Designing an antibody against a DUF4144 domain

The surface covered by this antibody lay toward the C-terminal end of a DUF4144 domain-containing protein from Thaumasiovibrio subtropicus. It comprised a helix, the loop that followed and part of another helix. All structures and binding effects here were computed by models, and none was measured.

The target sequence was: MIGTPQWPCILKLEGDDELLYLHDAQTFVDECKALMTTAGDRVIDSMGQSYSIDLNGEDTPILSPLKTVYTAYQLSQLIQAHEFSKAQVCLTKIQFAAVADAIAALAFSE

The starting antibody Fv was: VH: EVKLQESGPSLVKPSQTLSLTCSVTGDSSKSKFMSWIRQFPGNRLEYMGFVHVGMSPDYNPSLKSRISITRDTSKNQYYLDLNSVTTEDTAVYYCANNGFVYWGQGTTVTVSS VL: DIELTQSPATLSVTPGNSVSISCRASQSVYHEQYGNGLFWYQQKSHESPRLLIKYASTLASGIPSRFSGSGSGTDFTLSINSVETEDLAVYFCQQITEDNITFGGGTKLEIK

H: and L: mark the antibody's heavy and light chains, and target residues have no prefix. Numbering is sequential along each chain. Every variant was built on the current lead, initially the starting design, and compared with it.

We begin with H:S35H, H:V53I and L:I101R together. The old residues grazed L91, rested on A105 and lay against K93, respectively. The predicted binding outlook was strongly negative. The variant could not be placed reliably on the target, so its contacts offered no explanation, although arginine beside K93 might have brought charge repulsion.

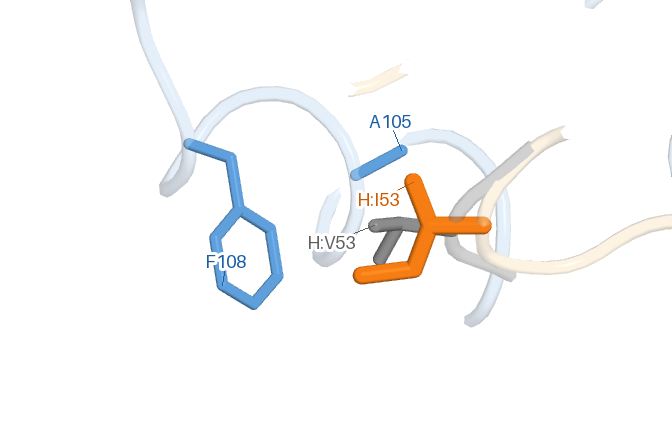
H:V53I is shown near A105 and F108, with the old side chain gray, the new one orange and target residues blue. In every panel, a dashed line is a polar contact in that particular model; the text counts only contacts that most of the models share.

H:M55N changed a CDR-H2 methionine that stretched across I94, Q95 and F96. One would have expected this variant to bind more weakly than the current lead. Asparagine retained only F96, probably being too short and polar to cover this largely hydrophobic patch.

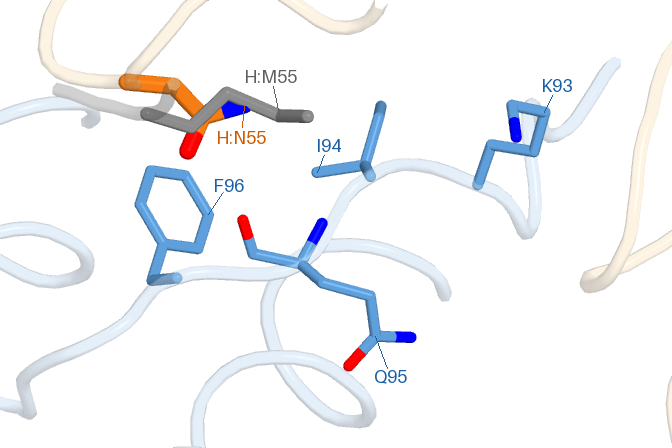
H:M55N is shown with K93, I94, Q95 and F96.

H:G99Y replaced a CDR-H3 glycine that only brushed V89. The edit appeared highly beneficial to predicted binding, and the variant became the current lead. Tyrosine hydrogen-bonded to E83 and nestled against it, A87, V89, L91 and I94. It likely filled an empty space, with its ring suiting the nonpolar walls and its hydroxyl the acid.

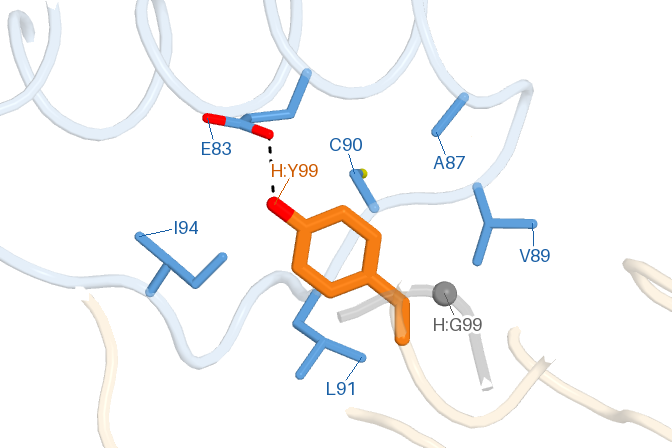
H:G99Y is shown with E83, A87, V89, C90, L91 and I94.

Next came H:H52M, H:M55L and H:N98G. The histidine had touched I94, the methionine I94 and F96, and the asparagine just the edge of A87. The modelled outlook for binding was much poorer. H:M52 kept I94, but H:L55 traded it for Q95, H:G98 made no lasting contact, and H:Y99 also lost I94. Poorer coverage of I94 may have mattered, though no single edit could be blamed.

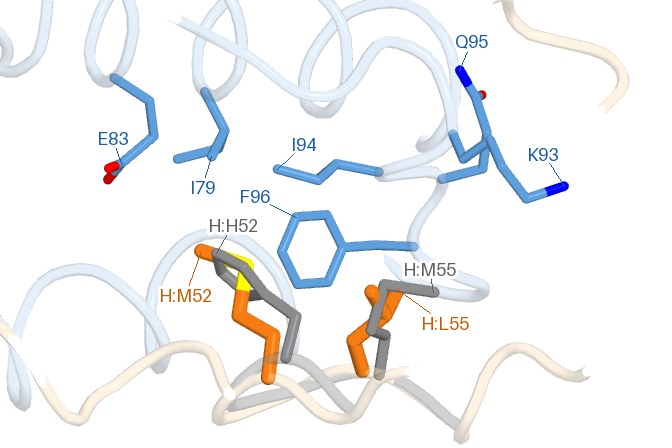
H:M55L and H:H52M are shown with I79, E83, K93, I94, Q95 and F96.

L:D99E lengthened a CDR-L3 aspartate that had a backbone hydrogen bond with K93. This variant was expected to bind about as tightly as the current lead, which stayed in place. Glutamate only skimmed K93, suggesting that the bond was dispensable.

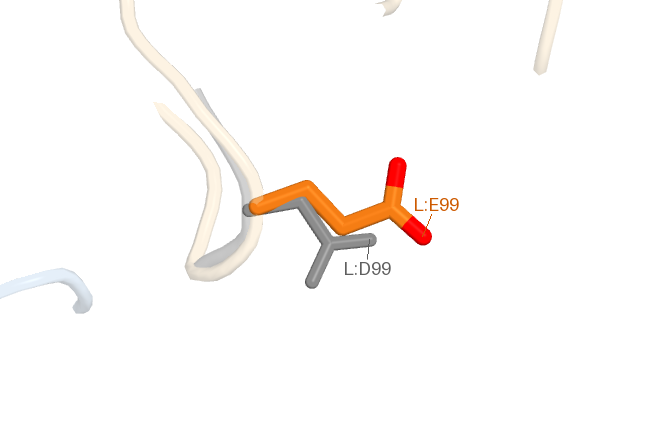
L:D99E is shown, with no target residue near enough to draw.

H:S31D, L:K54R and L:E98L arrived together. The serine had grazed F108 and the lysine Q88 and V89, while the glutamate lay against T92 with a backbone hydrogen bond. The combination appeared severely detrimental to predicted binding. Yet H:D31 still grazed F108, L:R54 settled on Q88, and L:L98 made backbone bonds with T92 and K93. These contacts did not explain the decline.

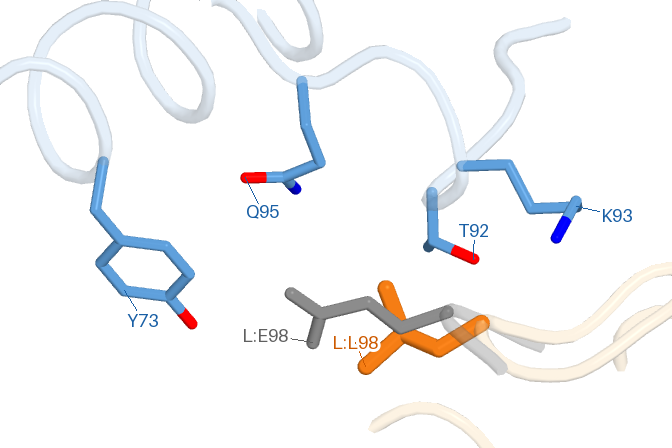
L:E98L is shown with Y73, T92, K93 and Q95.

H:H52F changed the CDR-H2 histidine resting on I94. Its computed binding outlook was positive, and it joined H:G99Y in the current lead. Phenylalanine kept I94 and also reached E83 and F96. A larger, less polar ring plausibly fitted this mostly hydrophobic hollow better.

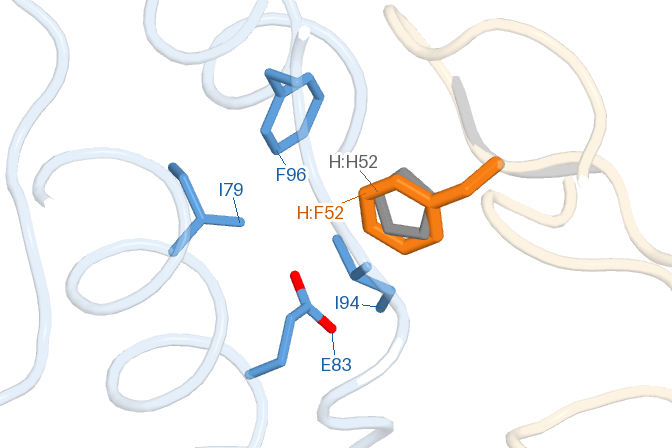
H:H52F is shown with I79, E83, I94 and F96.

L:K54Q removed the charge from a framework lysine at the fringe of Q88 and V89. One would have expected much the same binding, and the edit was not kept. Glutamine made equally faint contacts, so the charge seemed to contribute little.

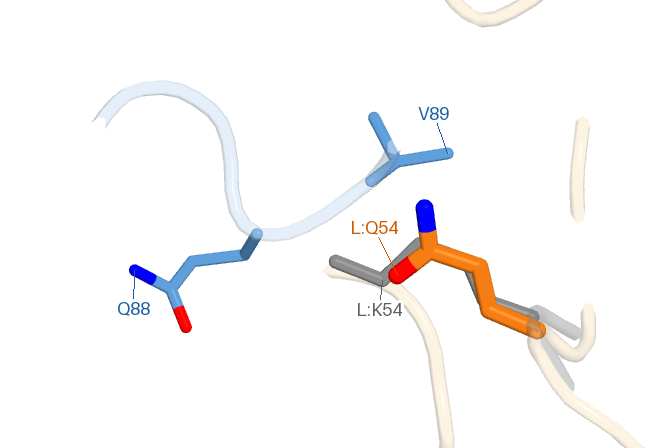
L:K54Q is shown with Q88 and V89.

L:N100K replaced a CDR-L3 asparagine that lightly touched K93. It appeared inconsequential for predicted binding and was left behind. The new lysine remained marginal, perhaps free to keep its charge away from K93.

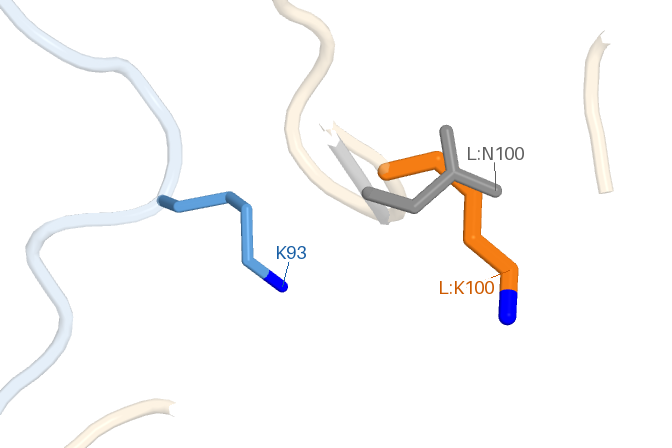
L:N100K is shown with K93.

H:D58Y altered a CDR-H2 aspartate that formed a salt bridge with K93. The predicted binding outlook was negative. Tyrosine still lay against K93 but could not pair with its charge, and L:I101 lost contact with that lysine. New backbone bonds from CDR-L3 apparently did not compensate.

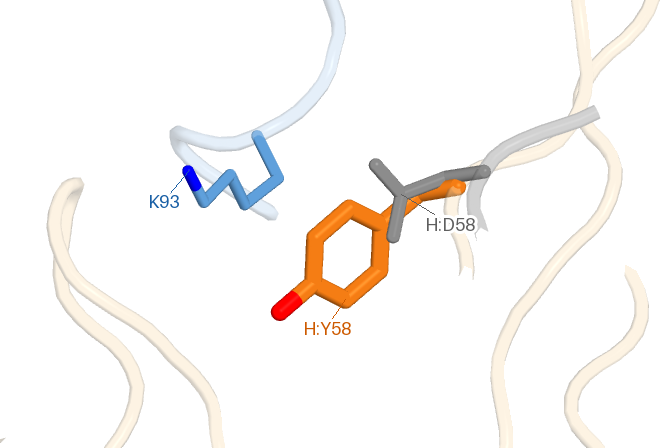
H:D58Y is shown with K93.

H:F33L exchanged a CDR-H1 phenylalanine that leaned on L91. The variant was expected to bind about as well as the current lead, which was retained. Leucine also met L91, suggesting that this spot needed a hydrophobic group but not necessarily a ring.

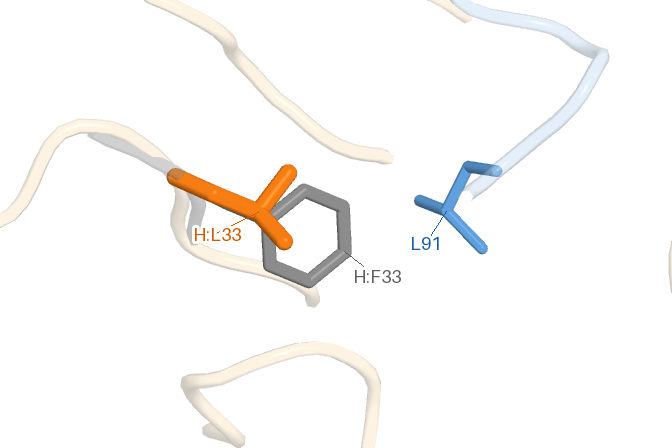
H:F33L is shown with L91.

H:V53P was combined with L:Q33K and L:G37Q in CDR-L1. The valine had covered A105 and F108, the glutamine had brushed A81, and the glycine had no regular partner. The set appeared beneficial to modelled binding, and all three edits entered the current lead. Proline kept both contacts, while L:K33 skimmed Q77 and A81 and L:Q37 skimmed T92. Proline may have stiffened CDR-H2, but these small contact changes neither explained the gain nor singled out an edit.

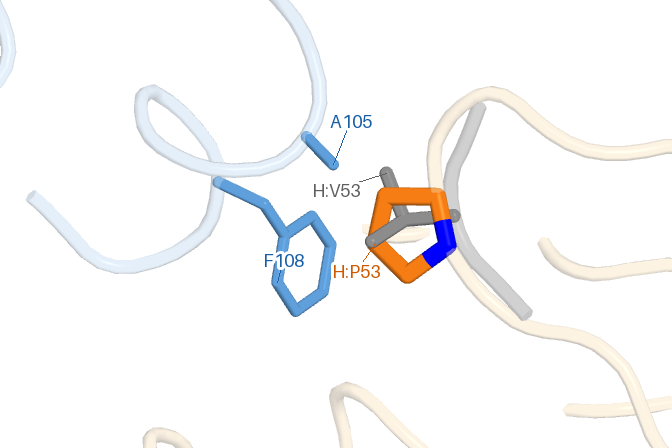
H:V53P is shown with A105 and F108.

L:D99N neutralized an aspartate that by now only grazed K93. The computed binding outlook was neutral, and the lead stood. Asparagine grazed K93 too. As with glutamate earlier, the side chain here seemed to matter little.

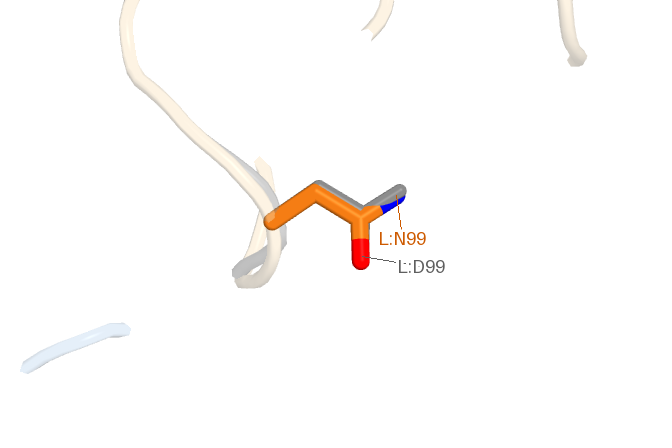
L:D99N is shown, with no target residue close enough to appear.

H:S29D, H:P53Y and H:G54I followed. The serine had no consistent contact, the proline sat on A105 and F108, and the glycine lay just within reach of F96 and D101. One would have expected weaker binding from this variant. H:D29 stayed clear of the target, H:Y53 merely brushed A105 and S109, and H:I54 met D101 and A104. The added bulk may have displaced the loop, and H:Y99 lost I94 despite a new salt bridge elsewhere, between L:K33 and D17.

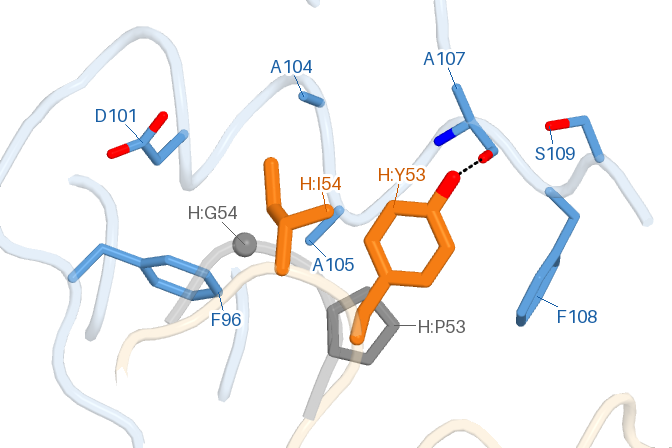
H:P53Y and H:G54I are shown with F96, D101, A104, A105, F108 and S109.

H:F52V shortened the phenylalanine then touching I79, E83, I94 and F96. It appeared highly detrimental to predicted binding. Valine scarcely reached I94, and the neighbours suffered: H:P53 lost A105, H:Y99 lost I94 and H:F100 lost L91. The ring probably both filled the hollow and supported the surrounding contacts.

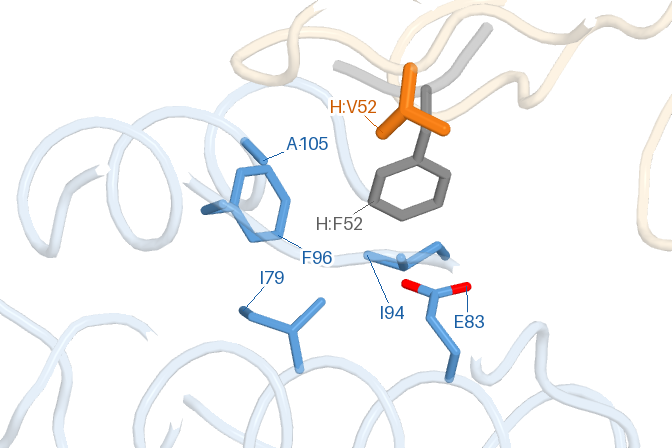
H:F52V is shown with I79, E83, I94, F96 and A105.

H:S31I, H:Y99G and H:F100Y were made together. The serine had grazed F108, the tyrosine had bonded to E83 amid the loop residues from A87 to I94, and the phenylalanine had rested on L91. The modelled binding outlook was sharply negative. H:I31 had no stable contact, H:Y100 kept L91, and H:G99 only brushed V89. Given the earlier effect of H:G99Y alone, its reversal was the likeliest cause.

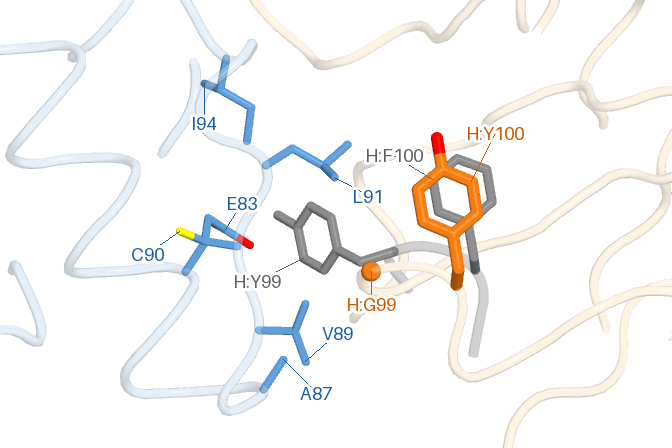
H:Y99G and H:F100Y are shown with E83, A87, V89, C90, L91 and I94.

H:K32I replaced a CDR-H1 lysine that lay on F108 and formed a salt bridge with E83. Binding was expected to stay about the same, and the edit was not adopted. Isoleucine gave up the bridge but touched F108 and S109. Either the charge pair added little or the new packing offset its loss.

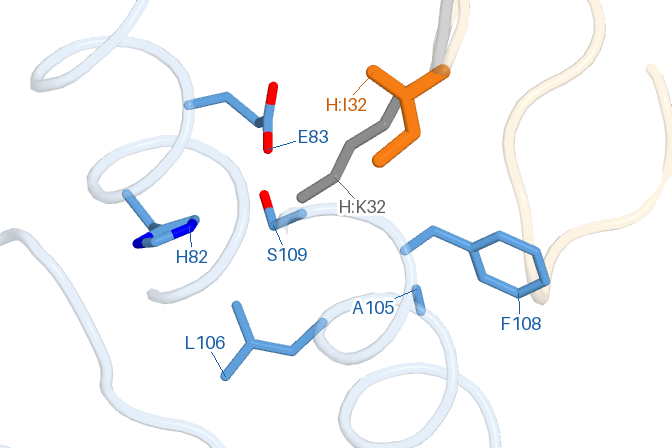
H:K32I is shown with H82, E83, A105, L106, F108 and S109.

The best design overall carried H:H52F, H:V53P, H:G99Y, L:Q33K and L:G37Q. It was predicted to bind far better than the start, with a confidently modelled interface.

Its sequence was: VH: EVKLQESGPSLVKPSQTLSLTCSVTGDSSKSKFMSWIRQFPGNRLEYMGFVFPGMSPDYNPSLKSRISITRDTSKNQYYLDLNSVTTEDTAVYYCANNYFVYWGQGTTVTVSS VL: DIELTQSPATLSVTPGNSVSISCRASQSVYHEKYGNQLFWYQQKSHESPRLLIKYASTLASGIPSRFSGSGSGTDFTLSINSVETEDLAVYFCQQITEDNITFGGGTKLEIK

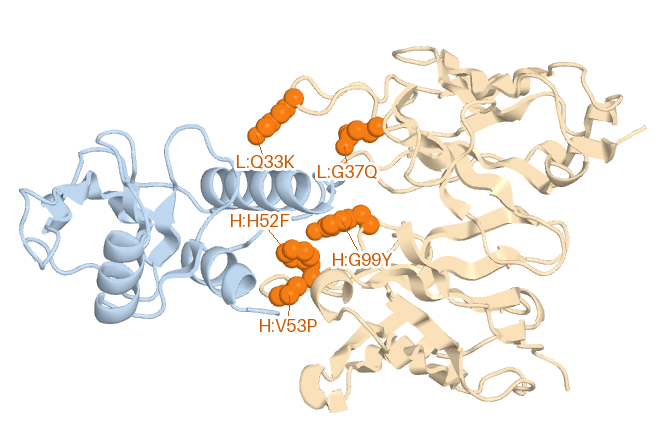
The final complex is shown with the target pale blue, the binder pale orange and the side chains that differ from the start as orange spheres.

What, then, did this target want? The predictions favored aromatic side chains reaching between E83 and the hydrophobic residues around I94: tyrosine at H:99, which also offered a hydrogen bond, and phenylalanine at H:52. They favored methionine at H:55 over I94 and F96, and aspartate at H:58 opposite K93. The better designs had a compact nonpolar residue at H:53, and either phenylalanine or leucine served at H:33. L:Y34 and L:Y55 bonded to the target backbone and flanked F84, although neither was varied.

The predictions argued against small residues at H:52 or H:99, a short polar one at H:55, removing the acid at H:58 and, less certainly, adding bulk at H:53 and H:54. Single edits at H:32, L:54, L:99 and L:100 made little predicted difference.